The target is a PorT family protein from Spirosoma, with this sequence: MKLKLCLLAISGLLSSQALLAQVQLGVKAGVNFATLKFDNPTLNATQQARSDFQGGFLIDVPITPSFSLQPALLISTKGTQINTFAIDSSRTPIATPITNSIKLLYVELPLLALFRFEVSSSLRLYGGLGPYLGVGLGGRISSTFVPVGDREVVFGSGSVGSNSFRRFDYGISGAAGLEWHRLMVGVTYGYGLADLGSALAKSYHRPIGVSVGFWLSRRSS

The starting design is a 63-residue minibinder: EEEIDLAASDPKLKAFRARTKDGLTAVLYKDGDEVKEYYLEYKDENGKTGYAPVQPYNFELAN

In silico complex, binder last:
């Protein structure tokens, strides 16, 4: 009795684990349209999204037929572009345009809880949400105002006047789109919870992106 | 830092001129001890003075 029950339970568990534990390895690439959320409405209004990129590896760990955990390891750029003008002594805008930009390079580790909904035998919708952690690797601060020029990003305390940005970023990542065979196409969104620092106002990453993913591993059955 | 008389976005802000480590002139608008705005003063090719908006991470003030 006990041995037969154990074998039956093990067989059932192995069948369930075979379905749930079919891990897929994939690659992902995309473009980001990066902005910041400032605690200053005027700064928010002067922003233009930067064209940035992301790419790396992802793993899909199925939990149920429709639910998986999807960790990824990505290299990503984020930041913003601020378009403004010089002013004269009366604060009247001069026709001299000034474009300031921040480009930050991160290694990121998002972990999405991902749901799939089958539309047909080869097409699924997906949606996912989860935390991310990012570690700053470097970056560039640029200005079209020649005397300022370009500077490398310095990571440090991130306090105003320290000329440094915080190295660690974190927040919530989201993704949604279509999966057709081994191909995933969709939109991504980052909701940063870490203040970048170094600016007069607190600032948080708000990248929106479009990505394409491809599953390298294949079910042989 | 020297206080100067320059138009401000808010009447409570006071303008100050300071030097940067790169030899540029910065204009700081302060509310008390808190800096609210930074500009870099420059001369155009016609000699007219302009002010370029900047952030604290764009420069370093001289000692």
């Amino acid at each position: 009795m006990k041995l037969k029950l154990c074998l039956l339970a093990i067989s059932g568990l192995l069948s369930s684990q075979a379905l749930l534990a079919q891990v897929q390895l994939g690659v992902k690439a995309g473009v980001n349209f990066a902005t910041l959320k400032f605690d200053n409405p005027t700064l928010n209004a002067t922003q233009q999204a930067r064209s940035d990129f992301q790419g790396g590896f992802l793993i899909d760990v199925p939990i149920t037929p429709s639910f998986s955990l999807q960790p990824a390891l990505l290299i990503s750029t984020k930041g913003t572009q601020i378009n403004t003008f010089a002013i004269d002594s009366s604060r009247t805008p001069i026709a001299t345009p000034i474009t300031n930009s921040i480009k930050l390079l991160y290694v990121e580790l998002p972990l999405l809880a991902l749901f799939r909904f089958e539309v047909s035998s080869s097409l699924r919708l997906y949606g996912g949400l989860g935390p991310y952690l990012g570690v700053g690797l470097g970056g560039r601060i640029s200005s079209t105002f020649v005397p300022v020029g370009d500077r490398e990003v310095v990571f440090g305390s991130g306090s105003v006047g320290s000329n440094s940005f915080r190295r660690f970023d974190y927040g919530i990542s989201g993704a949604a789109g279509l999966e057709w065979h081994r191909l995933m196409v969709g939109v991504t969104y980052g909701y940063g919870l870490a203040d970048l620092g170094s600016a007069l106002a607190k600032s948080y990453h708000r990248p929106i992106g479009v990505s394409v993913g491809f599953w390298l591993s294949r079910r042989s059955s | 830092e020297e206080e100067i008389d320059l138009a401000a976005s808010d009447p409570k802000l006071k303008a100050f001129r300071a030097r940067t480590k790169d030899g540029l002139t910065a204009v700081l608008y302060k509310d008390g001890d808190e800096v609210k705005e930074y500009y870099l003063e420059y001369k155009d090719e016609n000699g007219k003075t302009g002010y370029a908006p900047v952030q604290p991470y764009n420069f370093e003030l001289a000692n």

At the site, binder Tyr51 pairs its backbone with that of target Ile87, and neighbouring binder residues meet the target loop running on to Arg91. The binder's strands also cover target Phe145 and Pro147, while its C-terminal loop reaches a hydrophobic patch around target Ile102 and Ile141 and the polar residues Arg151 and Asn163.

All structures here, and the direction of every change in binding, are computed predictions that no measurement has confirmed. Each trial makes three mutations together in the working design, the best so far, so the effect of any single mutation can only be inferred.

## Trial 1: Leu6, Asp22, Gln55

The binder mutations are Leu6 to Tyr, Asp22 to Glu and Gln55 to Met, all in loops. Leu6 rests against target Ser89, Asp22 has no lasting contact, and Gln55 hydrogen-bonds to the backbone of target Leu200.

The modelled interaction gets weaker, so the starting design stays. Tyr6 still meets Ser89, Glu22 forms a salt bridge with target Arg151, and Met55 lies against target Ile82 and Asn100 through Ile102. These gains may not repay the lost hydrogen bond, which methionine's side chain cannot donate.

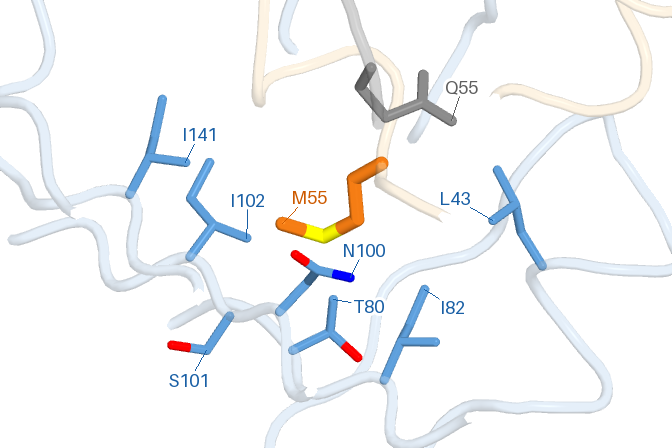
Gln55 to Met, with the old side chain gray, the new one orange, and target residues including Ile82, Asn100 and Ile102 blue. Here and below, any dashes link polar atoms that lie close in one sampled model; the text follows the consensus of the predictions, so the two can differ.

## Trial 2: Gly50, Tyr57, Glu60

This trial changes Gly50 to Leu in the fourth strand, and Tyr57 to Trp and Glu60 to Asp in the C-terminal loop. Gly50 grazes target Ile87 and Ile94, Tyr57 sits on the hydrophobic patch, and Glu60 hydrogen-bonds to target Asn163.

The modelled interaction gets stronger, and this becomes the working design. Leu50 packs against target Asp88 and Ile94, while binder Lys48 gains a salt bridge to Asp88. Trp57 contacts target Phe38, Ile102 and Ile141. Asp60 forms a salt bridge with target Arg151 and hydrogen-bonds to Ser162. Both added nonpolar surface and a better-placed carboxylate plausibly help.

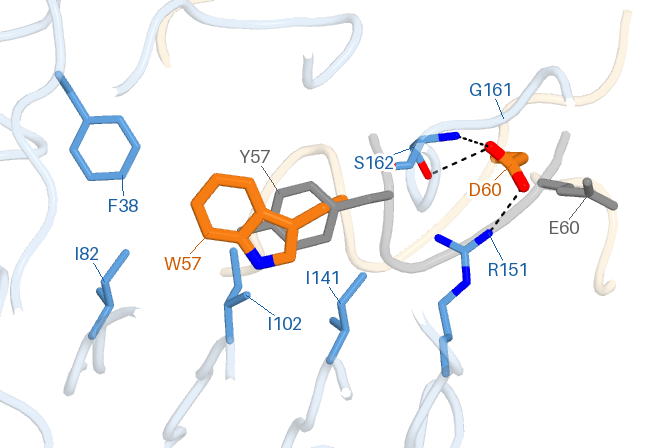
Tyr57 to Trp and Glu60 to Asp, with target Phe38, Ile102, Ile141, Arg151 and Ser162.

## Trial 3: Ala7, Thr49, Phe59

Next come Ala7 to Lys, Thr49 to Ala and Phe59 to Asp. Ala7 touches target Arg91, Thr49 skims Asp88 and Ser89, and the Phe59 backbone bonds to target Ser162.

Together they make the modelled interaction much weaker and are discarded. Lys7 meets target Ser90 and Arg91, and Ala49 remains peripheral. Asp59 loses the Ser162 bond, as does binder Pro56, suggesting that a charge in place of the aromatic ring unsettles this loop.

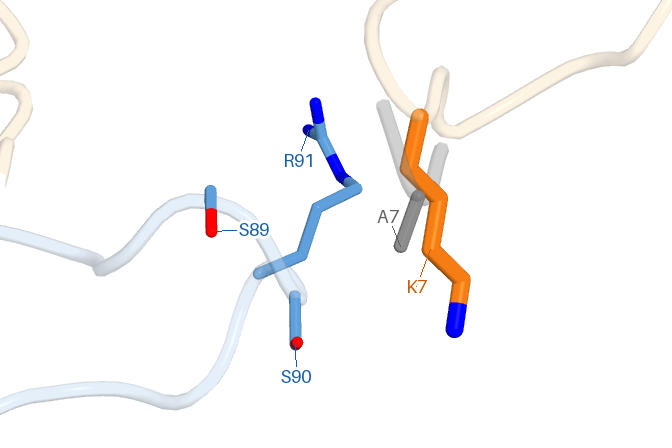
Ala7 to Lys beside target Ser89, Ser90 and Arg91.

## Trial 4: Leu24, Tyr51, Asp60

The mutations are Leu24 to Ile, Tyr51 to Lys and Asp60 to Leu. Leu24, in the second strand, touches target Pro147. Tyr51 lies along target Ile87 to Ser89, and Asp60 holds Arg151 and Ser162.

The modelled interaction becomes much weaker, and the variant is dropped. It cannot be placed reliably on the target, so its contacts are unknown. Losing both the aromatic packing and the carboxylate may undermine two separate parts of the interface.

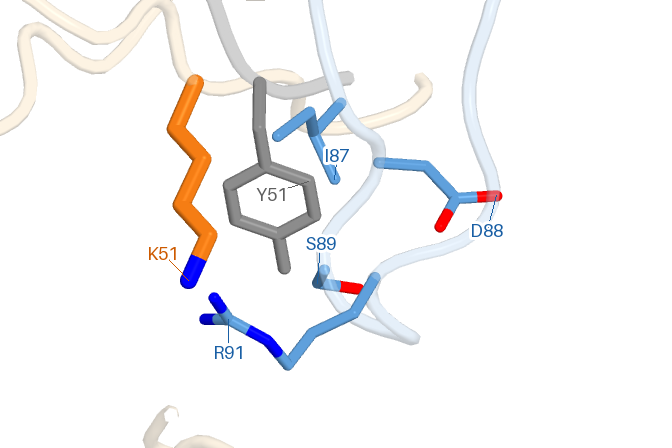
Tyr51 to Lys, with target Ile87, Asp88, Ser89 and Arg91.

## Trial 5: Glu1, Leu40, Thr49

Here Glu1 to Met joins Leu40 to Ile and Thr49 to Ser. Glu1 has no steady partner, Leu40 in the third strand contacts target Phe145, and Thr49 brushes Asp88 and Ser89.

The result is a stronger modelled interaction, and all three are carried forward. Met1 and Ser49 add no contacts, but Ile40 reaches target Val148 as well as Phe145. Its beta-branched shape, which generally suits strands, is a plausible source of the gain.

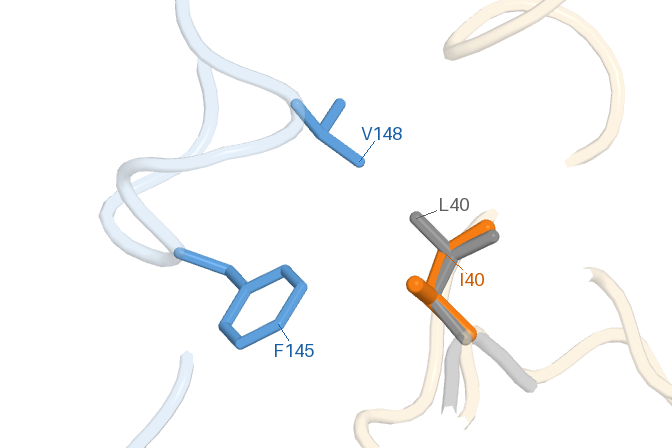
Leu40 to Ile beside target Phe145 and Val148.

## Trial 6: Lys48, Ala52, Gln55

This variant combines Lys48 to Val, Ala52 to Tyr and Gln55 to Lys. Lys48 pairs with target Asp88, Ala52 touches Phe145, and Gln55 now rests on target Ile82.

The modelled interaction gets much weaker, and none is kept. Val48 gives up the salt bridge, Lys55 only grazes target Leu43, and Tyr52 contacts target Ala86, Ile98 and Phe145. The missing charge pair or crowding by the new ring could be responsible.

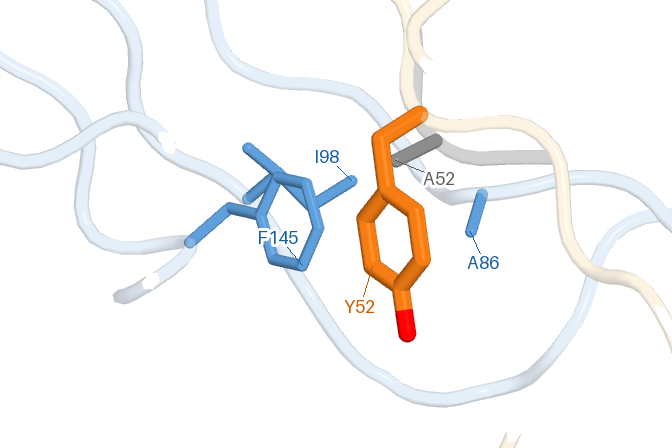
Ala52 to Tyr among target Ala86, Ile98 and Phe145.

## Trial 7: Ala7, Ser9, Phe59

The loop mutations are Ala7 to Gly, Ser9 to Thr and Phe59 to Val. Ala7 packs against target Arg91, Ser9 brushes it, and Phe59 makes its backbone bond to Ser162.

A weaker modelled interaction leaves the working design in place. Val59 keeps the bond and adds target Val148, but Gly7 and Thr9 hardly reach Arg91, and binder Tyr39 loses its hydrogen bond to that arginine. Glycine's flexibility may loosen this corner.

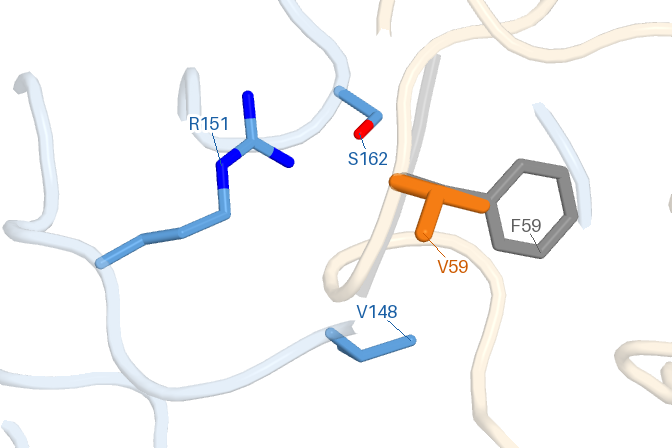
Phe59 to Val near target Val148, Arg151 and Ser162.

## Trial 8: Ser9, Asp10, Lys36

Now the changes are Ser9 to Pro, Asp10 to Leu and Lys36 to Arg. Ser9 skims target Arg91, Asp10 has no stable contact, and the Lys36 backbone bonds to target Asn40.

The modelled interaction stays about the same, and the mutations are not adopted. Pro9 packs against Arg91, Leu10 stays unengaged, and binder Val35 takes over from Arg36 in bonding to target Asn40. These small exchanges may cancel.

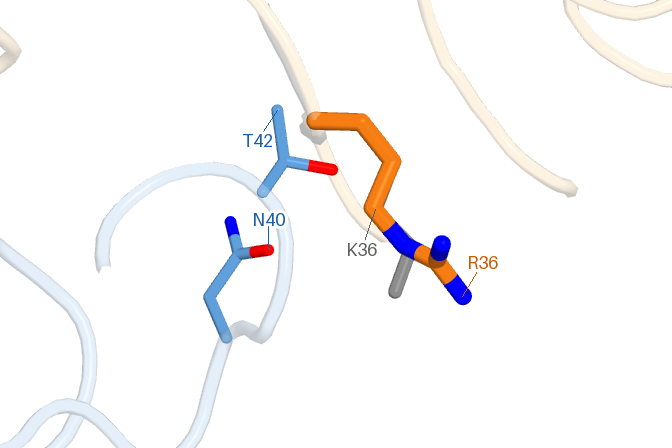
Lys36 to Arg beside target Asn40 and Thr42.

## Trial 9: Tyr42, Pro53, Asn58

This trial makes Tyr42 to Met, Pro53 to Val and Asn58 to His. Tyr42 touches target Phe145, and Asn58 touches Val148. Pro53 lies on target Thr84 and Phe85, its backbone bonded to Asn100.

The modelled interaction is much weaker, so the set is rejected. Met42 adds target Pro147, His58 adds Asn100, Ile141 and Arg151, and Val53 trades the Asn100 bond for backbone bonds to Thr84 and Phe85. Binder Lys48 and Leu50 both lose target Asp88, hinting that the fourth strand shifts without its proline.

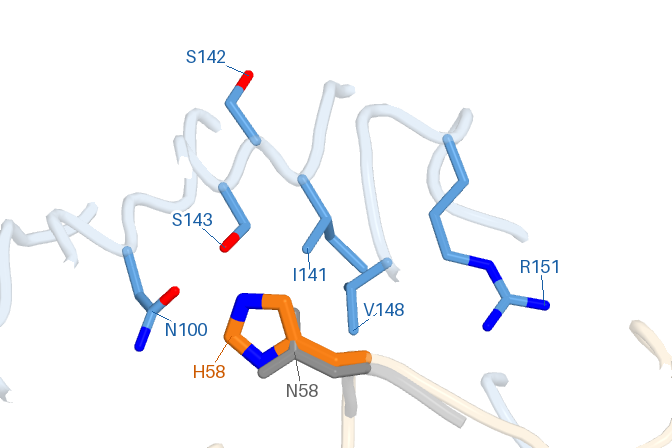
Asn58 to His among target Asn100, Ile141, Val148 and Arg151.

## Trial 10: Ala8, Leu24, Ile40

The mutations are Ala8 to Gly, Leu24 to His and Ile40 to Val. Ala8 grazes target Arg91, while Leu24 and Ile40 together cover target Phe145, Pro147 and Val148.

This makes the modelled interaction weaker, and nothing carries forward. His24 keeps Pro147 and bonds to its backbone, and Val40 keeps Phe145, but neither reaches Val148. Thinner hydrophobic cover is a likely cause, though binder Ala7 also slips off Arg91.

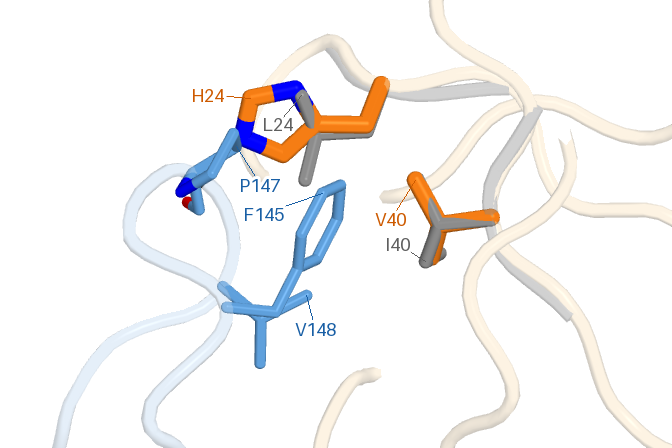
Leu24 to His and Ile40 to Val, with target Phe145, Pro147 and Val148.

## Trial 11: Tyr39, Asn58, Asp60

Tyr39 to Gly comes with Asn58 to Ile and Asp60 to Asn. Tyr39 packs against target Ile87 and bonds to Arg91, Asn58 meets Val148, and Asp60 engages target Arg151, Gly161 and Ser162.

The modelled interaction gets much weaker, and the working design stands. Gly39 loses touch with the target, Ile58 adds target Asn100, and neutral Asn60 bonds to Asn163 with no salt bridge. Binder Lys48 and Leu50 lose their partners too. Removing the ring and the charge probably outweighs the new contacts.

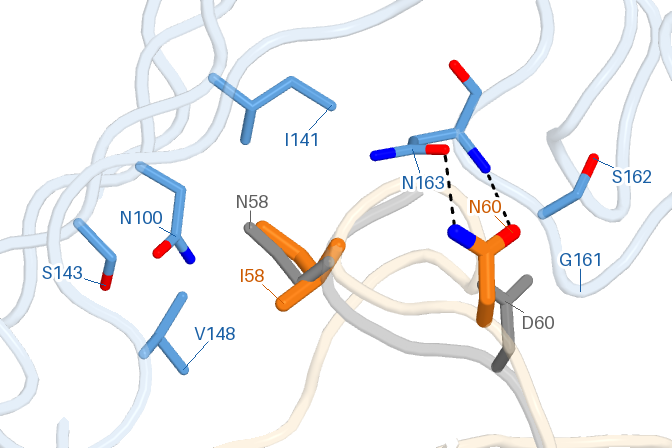
Asn58 to Ile and Asp60 to Asn, with target Asn100, Val148, Ser162 and Asn163.

## Trial 12: Ile40, Leu50, Gln55

Next are Ile40 to Phe, Leu50 to Tyr and Gln55 to Met. On the target, Ile40 touches Phe145 and Val148, Leu50 touches Asp88 and Ile94, and Gln55 touches Ile82.

With a weaker modelled interaction, the variant is set aside. Both rings keep their predecessors' partners, and Met55 moves to target Phe38 and Leu43. The binder loses the Lys48 salt bridge and its backbone bonds to target Ser162, perhaps because the new side chains displace their neighbours.

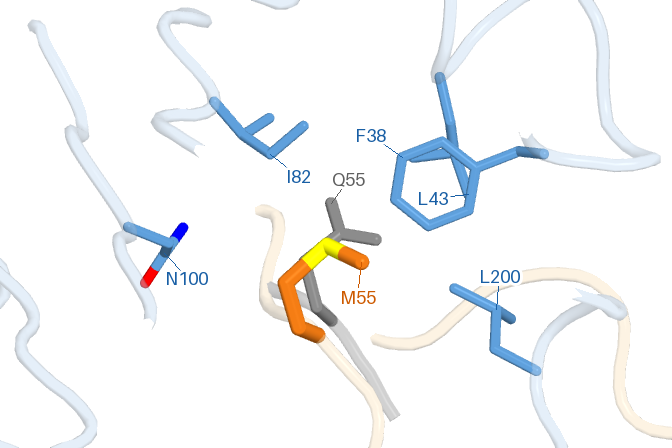
Gln55 to Met near target Phe38, Leu43 and Ile82.

## Trial 13: Leu6, Gln55, Asn58

This set is Leu6 to Lys, Gln55 to Arg and Asn58 to Gln. The old residues contact target Ser89, Ile82 and Val148, respectively.

The modelled interaction becomes weaker, and none is retained. Lys6 only brushes target Asp88 and Ser89, Arg55 adds target Leu43, and Gln58 switches to a hydrogen bond with Asn100. Binder Ile40 also loses Val148, so reduced packing may be the cost.

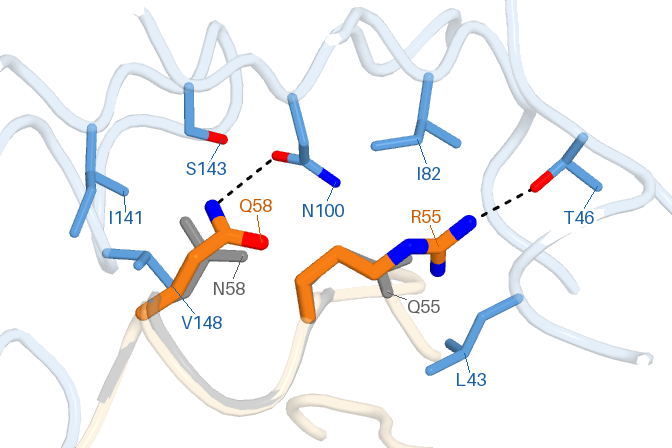
Asn58 to Gln and Gln55 to Arg, with target Leu43, Ile82, Asn100 and Val148.

## Trial 14: Lys12, Thr25, Asp31

The mutations are Lys12 to Ser in a loop, and Thr25 to Ile and Asp31 to Glu in the second strand. None of the old residues contacts the target consistently.

The modelled interaction is essentially unchanged, and the working design stays. The new side chains find no partners either, which probably explains the indifference.

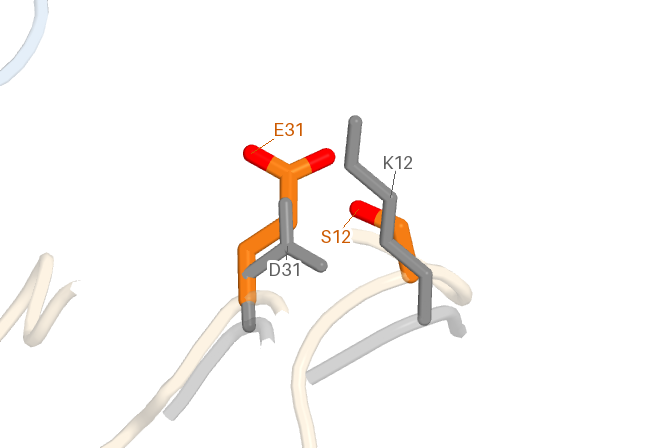
Lys12 to Ser and Asp31 to Glu, with no target residue near enough to show.

## Trial 15: Ala7, Ala8, Asn58

Here Ala7 to Pro and Ala8 to Pro accompany Asn58 to Gln. Ala7 rests on target Arg91, Ala8 skims it, and Asn58 touches target Val148.

The modelled interaction holds about level, and the set is not taken up. Pro7 moves to target Ser89 and Ser90, Pro8 stays marginal, and Gln58 again bonds to Asn100. Glutamine thus seems tolerable here, pointing tentatively to Lys6 or Arg55 as the liability in trial 13.

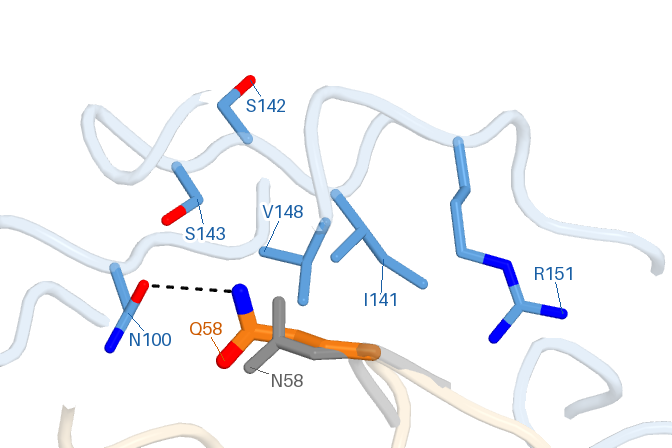
Asn58 to Gln near target Asn100, Ile141 and Val148.

## Trial 16: Ile40, Trp57, Asp60

Ile40 to Leu, Trp57 to Tyr and Asp60 to Glu restore starting residues. Ile40 covers target Phe145 and Val148, Trp57 packs against target Phe38 and Ile141, and Asp60 holds Arg151 and Ser162.

The modelled interaction turns much weaker, so the reversal is discarded. Leu40 loses Val148, Tyr57 trades target Phe38 for Ile102 and Phe165, and Glu60 merely grazes Asn163. The loop's backbone bonds to Ser162 disappear. Each swap preserves chemical class, so shape and length appear to matter.

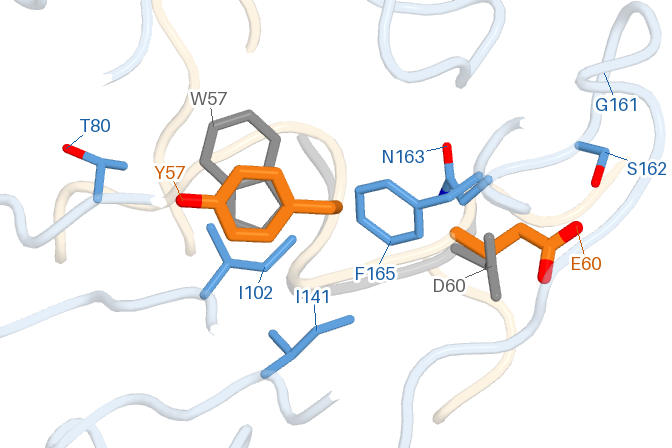
Trp57 to Tyr and Asp60 to Glu, with target Ile102, Ile141, Ser162, Asn163 and Phe165.

## Trial 17: Ala8, Pro53, Asn58

The mutations are Ala8 to Tyr, Pro53 to Glu and Asn58 to His. Ala8 brushes target Arg91, Pro53 engages Thr84, Phe85 and Asn100, and Asn58 meets Val148.

A much weaker modelled interaction rules this set out. Tyr8 adds nothing, Glu53 makes backbone bonds to target Thr84 and Phe85 instead of Asn100, and His58 adds Asn100 and Ile141. Binder Tyr39 loses its Arg91 bond. As in trial 9, proline leaves while histidine arrives, so either could be at fault.

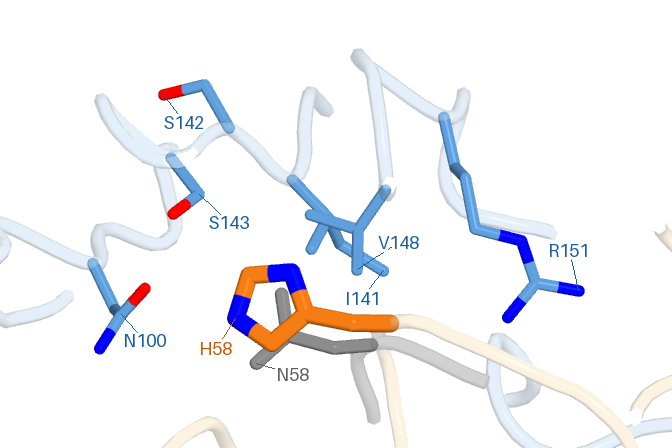
Asn58 to His beside target Asn100, Ile141 and Val148.

## The final design and what the target favors

The best design comes from trial 5, and its modelled interaction is much stronger than the starting one, with a confidently predicted interface. It carries Glu1 to Met, Leu40 to Ile, Thr49 to Ser, Gly50 to Leu, Tyr57 to Trp and Glu60 to Asp.

Its sequence is: MEEIDLAASDPKLKAFRARTKDGLTAVLYKDGDEVKEYYIEYKDENGKSLYAPVQPWNFDLAN

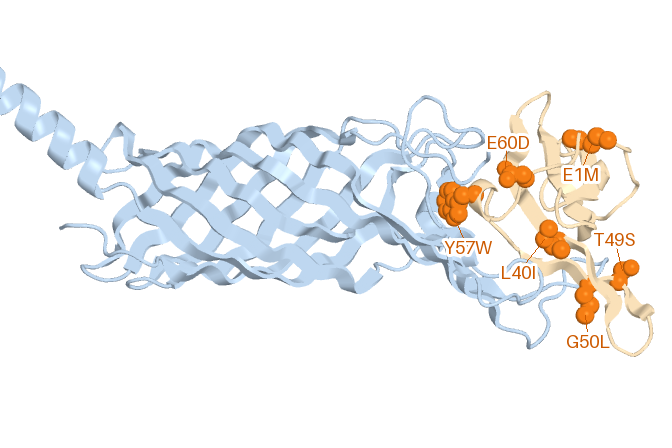
The final complex, with the target pale blue, the binder pale orange, and side chains that differ from the start as orange spheres.

Although no mutation is tested alone, the predictions favor a consistent pattern. Along the target's Ile87 to Arg91 loop, they favor tyrosines at binder positions 39 and 51, leucine at 50, and complementary charges: Glu37 opposite target Arg91, and Lys48 opposite Asp88. Over target Phe145, Pro147 and Val148, they favor aliphatic Leu24 and Ile40, aromatic Tyr42 and a small Ala52, followed by Pro53 against target Thr84 and Phe85. In the binder's C-terminal loop, they favor the large ring of Trp57 against target Phe38 and Ile141, and the short acid Asp60 against Arg151 and Ser162.

The predictions disfavor sets that put rings at binder positions 40 or 52, replace Pro53, Gln55 or Phe59, or lengthen or neutralize Asp60. Added contacts tend not to compensate when existing bonds to target Asp88, Arg91 or Ser162 are lost.